Mutating a minibinder against a macrolide ABC transporter ATP-binding protein

The target is a macrolide ABC transporter ATP-binding protein from Actinomycetes.

Target sequence: MSDLDALIAGARPAARPQPASDREVVRRARARAQAHRRAERAALSDSAAGVGPVAAVGDPEHPGPIIELADVTRFFPGPPPVNALRGIDLTVARGDYLAIVGPSGSGKSTMLNTLGLLDRPSTGRFLFEGVDVSELDDDERAALRARAIGFVFQSFHLLPTRSVLDNVMLAGTYAGLPREQREPLARSALERVGLSHRVDFSPGTLSGGERQRVAIARAVCTSPRLLLADEPTGNLDRANSRAVMRLFDELGAEGLTIVMITHDEAVAASARRRVRMHDGELSEIA

Starting binder: SAVDREHARVVRLFMDFLMDNVFEPERTGGGGLTDEQIDARIDEFSARFDELNALRREERRRARQ

Folding the sequences together gives this model.
């Protein structure tokens, strides 16, 4: 009998059937996430004070959408020529948990590269936190990408010569943080994803699910404003996929803006909002 | 400041390096570097940021005087 059924029947509160240890684990994870967010904010505040061009680009306090695309196209001259994006309109609010669903060849990868500032639109407008990204030079784009966007990839992309801890610290390094700030942030992020007992391990000793948790810790370590995930469970078995998706659900519930690319409808169902991509066009799924 | 501009430039160079050699080497044909060479280059970038962050601290100290 589900907790909901008991409540509907007017019976005793369902709280009694829940193991106390499960509730305590959830409380501790949330407390660790809160502490990590405070540490991340403090570290980013110190870094922002010393980074002039990045401080002028993107406004974490911008009251509007984090992403606005208006009639965005991407054309690759051939042979054969490819219209990978054919006039994309998209608005992503802060705290959105959005899945972009589509088959291979639909334009999903081009969409990810555009949103991640790895590629430029051919035409149209892209505002990131109110700033038109076409007006940024290459250094400004890279600095914004390094500070504002966390990336999670299907293939993990962990450095096999570095420990779990050192892999997560890479985010602080490419964000240009002072050395003394990198390790505490990385340890806090690893605790948040449940891997504090693995910090000294080599990635080669980890399961695929554990490797993806390391990659997620790296991606969120410096408190990015946007998390982009490309097929984040594509190399995982079903059990590890569910565990990783629960971690994404927790991150979204805490207010992190998440945009996920996937071909898997079941994975997309975890997102609060879904859009379908087909032949370079985007449509909202109700 | 000149230090802030150099810091931003190094951020770009490092992100380009990571994209080419770690995140998407297949797209670029890769740099042909071994894992150990990638590791050493990351240490070089880290040391450069240590230098730049020290210069930033000195600029802030002088500005307070």
């Amino acid at each position: 009998m589900s907790d909901l059924d008991a409540l509907i029947a007017g019976a005793r509160p369902a709280a009694r059937p829940q193991p106390a240890s499960d509730r305590e684990v959830v409380r501790r994870a949330r407390a660790r996430a809160q502490a990590h967010r405070r540490a991340e904010r403090a570290a980013l505040s110190d870094s922002a004070a010393g980074v002039g061009p990045v401080a002028a680009v993107g406004d974490p306090e911008h009251p509007g959408p984090i992403i606005e695309l208006a009639d965005v196209t991407r054309f690759f001259p051939g042979p054969p020529p490819v219209n990978a994006l054919r006039g994309i309109d998209l608005t992503v609010a802060r705290g959105d948990y959005l899945a972009i669903v589509g088959p291979s060849g639909s334009g999903k990868s081009t969409m990810l590269n555009t949103l991640g500032l790895l590629d430029r639109p051919s035409t149209g407008r892209f505002l990131f936190e109110g700033v038109d990204v076409s007006e940024l030079d290459d250094d400004e784009r890279a600095a914004l990408r390094a500070r504002a966007i966390g990336f999670v990839f299907q293939s993990f992309h962990l450095l096999p010569t570095r420990s779990v801890l050192d892999n997560v610290m890479l985010a602080g390094t490419y964000a240009g943080l002072p050395r003394e700030q990198r390790e505490p942030l990385a340890r806090s992020a690893l605790e948040r994803v449940g891997l504090s007992h693995r910090v000294d391990f080599s990635p080669g000793t980890l399961s695929g699910g554990e490797r993806q948790r390391v990659a997620i810790a790296r991606a969120v370590c410096t408190s990015p404003r946007l998390l982009l995930a490309d097929e984040p469970t594509g190399n995982l078995d079903r059990a590890n996929s569910r565990a990783v998706m629960r971690l994404f659900d927790e991150l979204g519930a805490e207010g992190l803006t998440i945009v996920m690319i996937t071909h898997d409808e079941a994975v997309a169902a975890s997102a609060r909002r879904r859009v379908r991509m087909h032949d370079g066009e985007l449509s909202e799924i109700a | 400041s000149a230090v802030d501009r150099e810091h931003a430039r190094v951020v770009r160079l490092f992100m380009d390096f990571l994209m080419d050699n770690v995140f998407e080497p297949e797209r670029t044909g890769g740099g042909g570097l071994t894992d150990e060479q990638i590791d050493a280059r990351i240490d070089e970038f880290s040391a450069r940021f240590d230098e730049l962050n020290a210069l930033r601290r000195e600029e802030r100290r002088r500005a307070r005087q």

Every structure and outcome here comes from computation, and none reflects a measured affinity.

What happens when the binder's Met19 goes to Phe and Phe49 to Leu? Met19 rests on the target's Leu118, and Phe49 on its Gly176. The result is a better predicted binder and becomes the working design. Phe19 keeps Leu118 and adds the target's Phe151 and Phe153, while Leu49 only grazes the surface. A ring joining that aromatic patch is the likely gain, though the mutations are not tested separately.

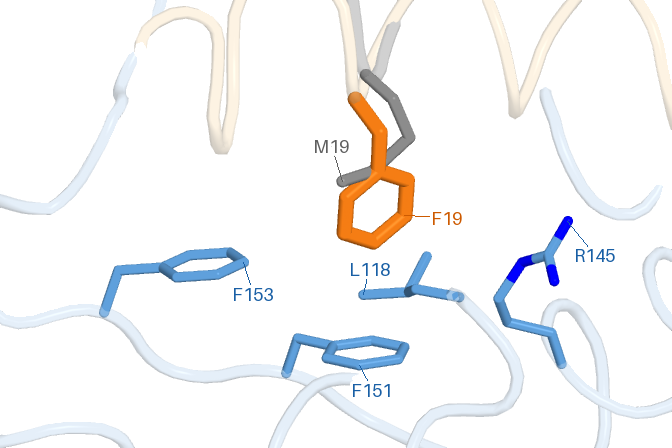
Met19 to Phe, with the old side chain in gray, the new one in orange and the target's Leu118, Arg145, Phe151 and Phe153 in blue. Throughout, dashed lines are the polar contacts of just the one model drawn; the description keeps to bonds found in a majority of the models.

How does the binder take Arg5 to Glu, Arg12 to Lys, Phe23 to Trp and Arg56 to Lys? On the target, Arg5 brushes Asp139, Arg12 forms a salt bridge with it, Phe23 lies against Phe153, His157, Tyr174 and Arg218, and Arg56 hydrogen-bonds to the backbone of Gly52 and Pro53. This step ranks far worse. Trp23 keeps the same neighbors, but Lys12 loses the bridge and Lys56 lets go. Lysine may be unable to replace arginine's longer, forked hydrogen-bonding group.

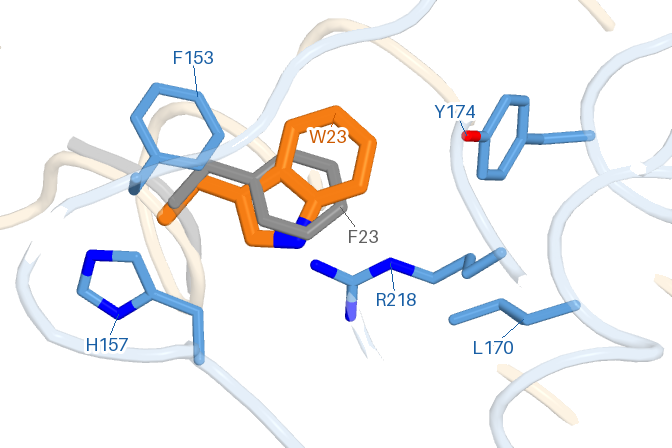
Phe23 to Trp among the target's Phe153, His157, Tyr174 and Arg218.

What about Phe14 to Tyr, Asn53 to Asp, Arg56 to Ala and Arg57 to Glu? Phe14 touches the target's Thr173 and Tyr174, Asn53 bonds to its Gly176 backbone, and both arginines hold its loop around Val51, with Arg57 also pairing with Glu180. The calculation strongly disfavors the set. The binder docks differently, with Tyr14 bonding to the target's His157 and Arg218, and positions 56 and 57 detached. Losing several anchors together probably undoes the original placement.

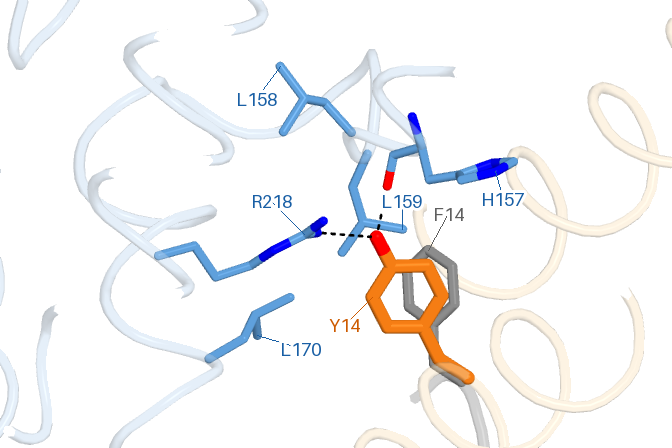
Phe14 to Tyr near the target's His157, Leu159, Leu170 and Arg218, with the old binder overlaid on the variant's pose.

Where do Arg12 to Met, Leu18 to Ala, Asp50 to Ile and Arg60 to Lys lead? Arg12 pairs with the target's Asp139, Leu18 covers its Leu170 and Tyr174, Asp50 bridges its Arg179 and Arg182, and Arg60 hardly makes contact. The variant falls far behind in the prediction. No reliable docking emerges, plausibly because charge pairing and hydrophobic bulk are removed at once.

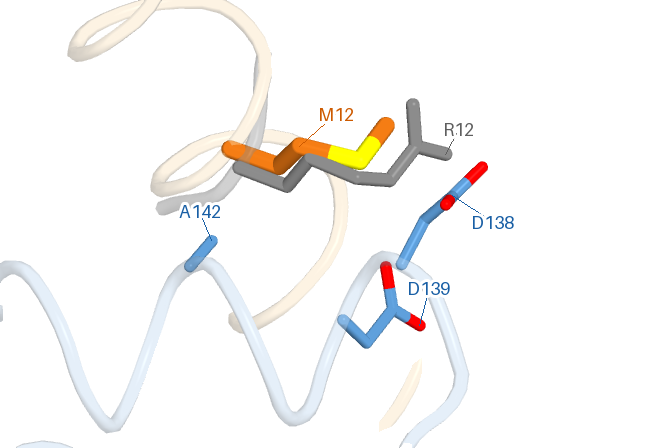
Arg12 to Met with the target's Asp138, Asp139 and Ala142.

Do Val22 to Leu and Asp39 to Ser make a difference? Val22 touches the target's Leu159 and bonds through its backbone to His157, while Asp39 engages the target's Thr161 and Arg162. The ranking is essentially unchanged, and the working design stays. Leu22 adds packing against His157, and Ser39 hydrogen-bonds to Arg162, apparently an adequate substitute for aspartate's salt bridge.

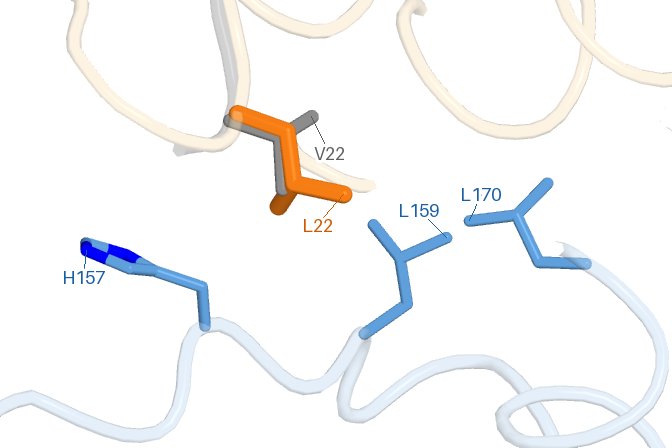
Val22 to Leu beside the target's His157, Leu159 and Leu170.

What comes of Phe19 to Glu with Arg57 to Ser? Phe19 occupies the target's aromatic patch, and Arg57 links its Ala49, Val51 and Glu180. This is a poorer predicted binder. Glu19 finds a salt bridge with the target's Arg145 but leaves Phe151 and Phe153, and Ser57 holds nothing. The new charge pair seems too little to repay those losses.

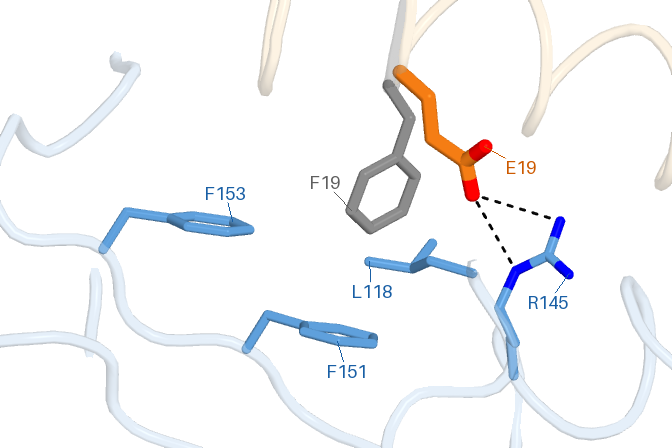
Phe19 to Glu with the target's Leu118, Arg145, Phe151 and Phe153.

How does Asp39 to Ser fare alongside Gln37 to Glu? Asp39 pairs with the target's Arg162, and Gln37 has no lasting contact. The mutations are predicted to be tolerated, with no gain, and are not kept. Glu37 stays clear of the target and Ser39 again bonds to Arg162, suggesting that position 39 needs no charge.

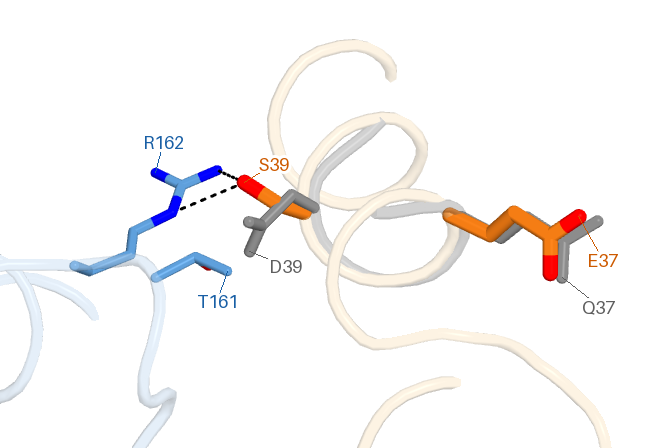
Asp39 to Ser and Gln37 to Glu, with the target's Thr161 and Arg162.

What is the effect of Leu18 to Asp and Leu49 to Lys? Leu18 sits on the target's Leu170 and Tyr174, and Leu49 skims its Thr173 and Gly176. The pair is predicted to be severely damaging. The binder has no dependable placement, perhaps because charged groups are costly to bury against this largely hydrophobic surface.

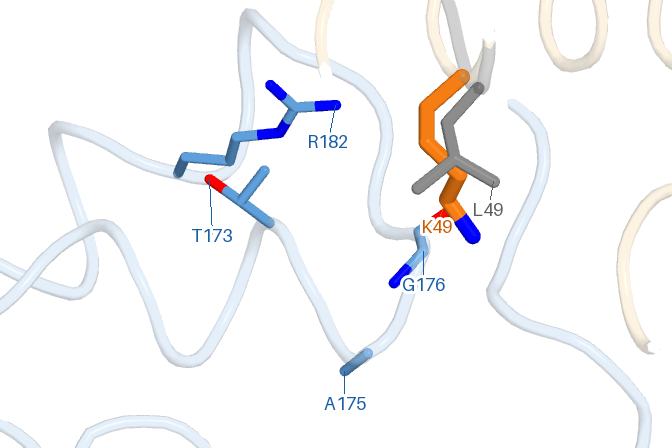
Leu49 to Lys, overlaid on the working design's pose, near the target's Thr173, Gly176 and Arg182.

What do Ala8 to His and Met15 to Trp do? Ala8 touches the target's Val54, and Met15 lies among its Arg145, Ala146 and Tyr174. This step ranks worse. Both new side chains reach more of the target, with Trp15 extending to Leu118 and Phe151. However, the binder's Phe19 loses Phe151, and its Phe23 loses a backbone bond to the target's His157. The large indole may be crowding its neighbors.

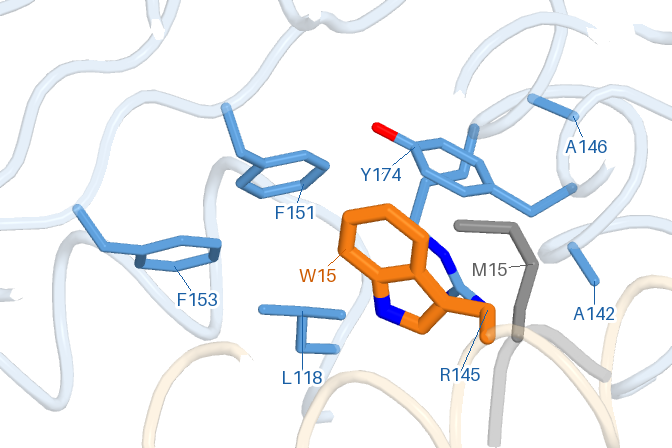
Met15 to Trp among the target's Leu118, Arg145, Phe151 and Tyr174.

And Arg9 to Tyr, Phe14 to Trp, Val22 to Ala and Asp50 to Tyr? On the target, Arg9 brushes Asp139, Phe14 meets Thr173 and Tyr174, Val22 meets Leu159, and Asp50 pairs with Arg179 and Arg182. The result is a much poorer predicted binder. With no trustworthy docking, the cause is hard to assign, though this is another setback in which Asp50 loses its charge.

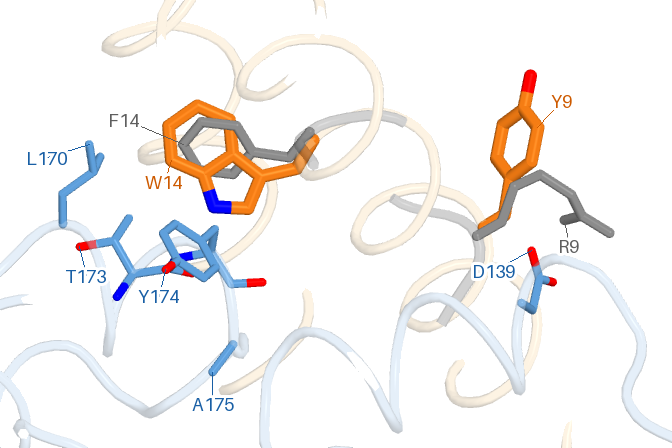
Phe14 to Trp and Arg9 to Tyr, overlaid on the working design's pose, with the target's Asp139, Thr173 and Tyr174.

How do Met15 to Gln and Asp16 to Leu compare? Met15 leans on the target's Arg145 and Tyr174, and Asp16 forms a salt bridge with that arginine. The prediction comes out about level, so the working design stands. Leu16 makes no stable contact, but Gln15 keeps Tyr174 and hydrogen-bonds to Arg145 and the target's Ala142 backbone. Those bonds may offset the lost bridge.

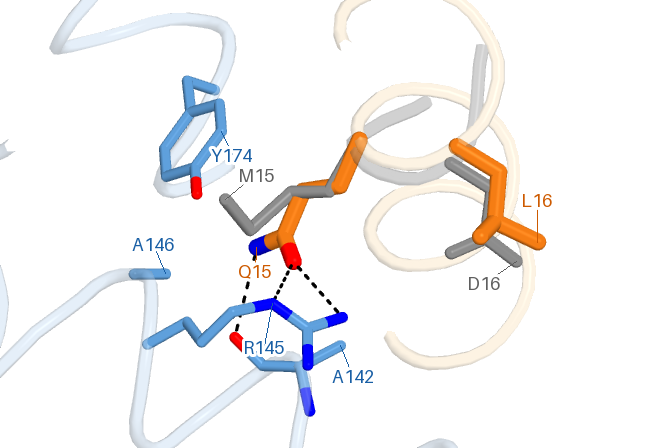
Met15 to Gln and Asp16 to Leu, with the target's Ala142, Arg145, Ala146 and Tyr174.

What follows from Val22 to Phe, Glu24 to Met, Gly32 to Asp and Asp39 to Ser? On the target, Val22 meets His157 and Leu159, Glu24 rests on Phe153 and Asp39 pairs with Arg162, while Gly32 is free. The combination comes out ahead in the prediction, and all four mutations enter the working design. Phe22 spreads across His157, Leu158 and Leu159, Met24 gives Phe153 a nonpolar partner, and the binder's Arg27 now reaches the target's Leu118. Asp32 stays unengaged and Ser39 looked neutral earlier, so the hydrophobic changes probably matter most.

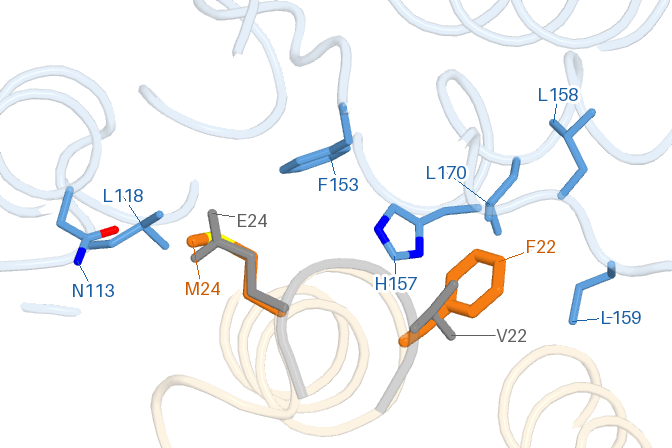
Val22 to Phe and Glu24 to Met, with the target's Phe153, His157, Leu158 and Leu159.

What happens with His7 to Asn, Arg12 to His, Ile42 to Val and Arg57 to Lys? On the target, His7 holds Val54 and Gly176, Arg12 pairs with Asp139, Ile42 touches Leu170, and Arg57 holds Val51 and Glu180. The calculation disfavors this step. Val42 still reaches Leu170, but Asn7 detaches, His12 trades the salt bridge for a hydrogen bond, and Lys57 keeps only Glu180. Several small losses probably add up.

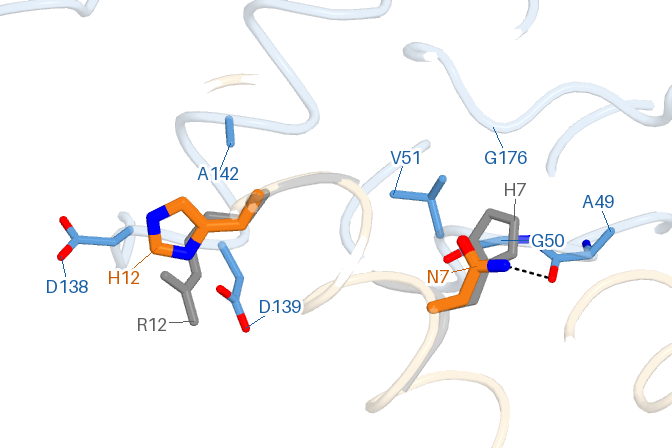
Arg12 to His and His7 to Asn, with the target's Asp138, Asp139, Ala142 and Gly176.

How about Asp4 to Glu, Arg5 to Lys, Phe14 to Lys and Phe19 to Ala? Asp4 touches the target's Val54, Arg5 is free, Phe14 rests on the target's Thr173 and Tyr174, and Phe19 fills its aromatic patch. The variant ranks much worse. The binder shifts, Ala19 leaves the patch, and Lys14 lands near the target's like-charged Arg182. Removing both rings likely strips away much of the hydrophobic grip.

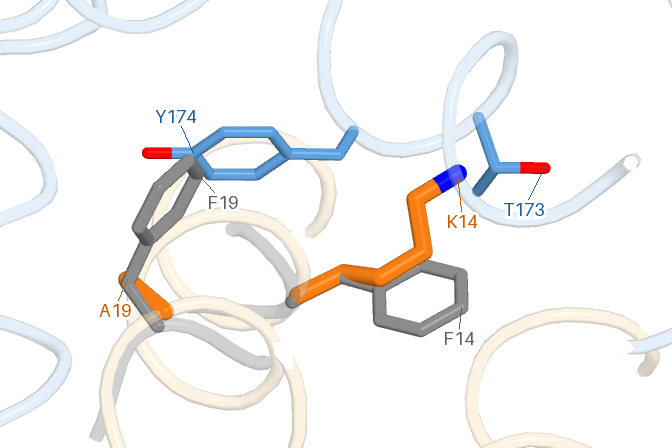
Phe14 to Lys and Phe19 to Ala near the target's Thr173 and Tyr174, with the old binder overlaid on the variant's pose.

Do Arg60 to Tyr and Arg64 to Gln move the ranking? Both arginines just skim the target's loop around Ala49. The calculation shows no real preference, and neither mutation is carried forward. Tyr60 settles on the target's Gly50 and Gln64 is unengaged, so this end of the binder seems peripheral.

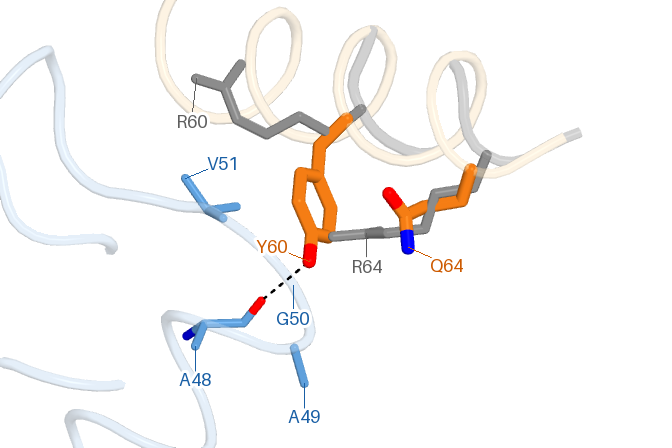
Arg60 to Tyr and Arg64 to Gln beside the target's Ala49, Gly50 and Val51.

What results from Ala8 to Arg, Arg12 to Gln, Leu18 to Phe and Phe19 to Tyr? On the target, Ala8 touches Val54, Arg12 pairs with Asp139, Leu18 meets Tyr174, and Phe19 contacts Leu118, Arg145, Phe151 and Phe153. These mutations are predicted to be very damaging. Arg8 takes over the bridge to Asp139 and Phe18 adds the target's Leu170, but Tyr19 loses Arg145 and Phe153. Its hydroxyl may suit the patch poorly, though the contacts do not fully explain so large a drop.

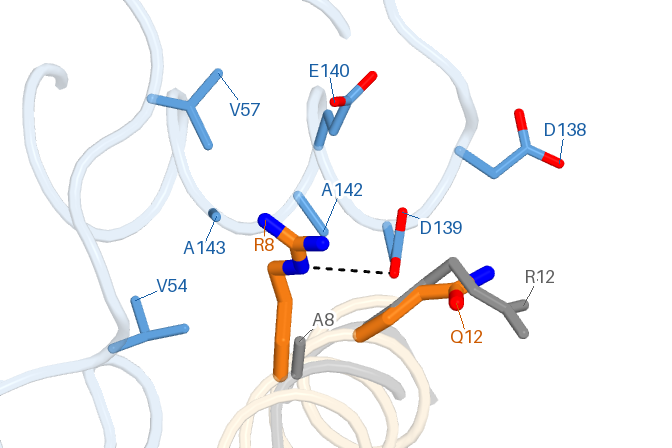
Arg12 to Gln and Ala8 to Arg, with the target's Val54, Asp138, Asp139 and Ala142.

The best design overall therefore carries Met19 to Phe, Val22 to Phe, Glu24 to Met, Gly32 to Asp, Asp39 to Ser and Phe49 to Leu. It ranks far better than the start, with a confidently predicted interface.

Final binder: SAVDREHARVVRLFMDFLFDNFFMPERTGGGDLTDEQISARIDEFSARLDELNALRREERRRARQ

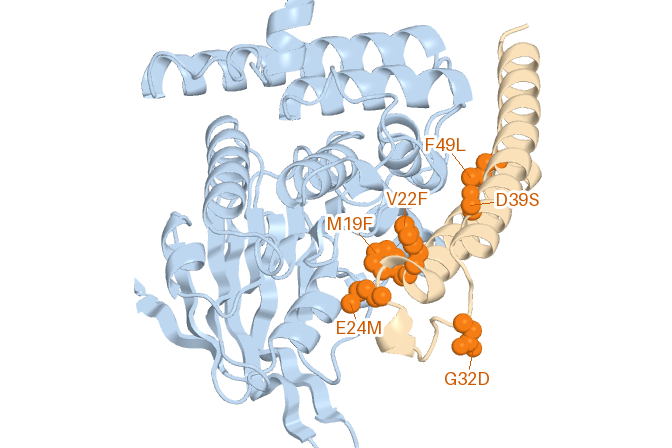
The whole final complex, with the target in pale blue, the binder in pale orange and side chains that differ from the start as orange spheres.

The predictions favor a hydrophobic center, though every step mixes mutations, so each preference is an inference. The binder's Phe19, Phe23 and Met24 gather around the target's Phe153, Phe22 covers the target's His157 to Leu159, and Phe14 and Leu18 rest on its Tyr174. Around that center, the calculation prefers the binder's Arg12 facing the target's Asp139, Asp50 facing Arg179 and Arg182, His7 at Gly176, and Arg56 and Arg57 along the Val51 loop. Binder position 15 accepts Met or Gln, position 39 accepts Asp or Ser, and positions 37, 60 and 64 look permissive.

The changes to avoid, by these predictions, are charges or alanine in the hydrophobic center, tryptophan at binder positions 14, 15 or 23, tyrosine at 14 or 19, and replacing Asp50 or the anchoring arginines, even with a side chain as similar as lysine is to arginine.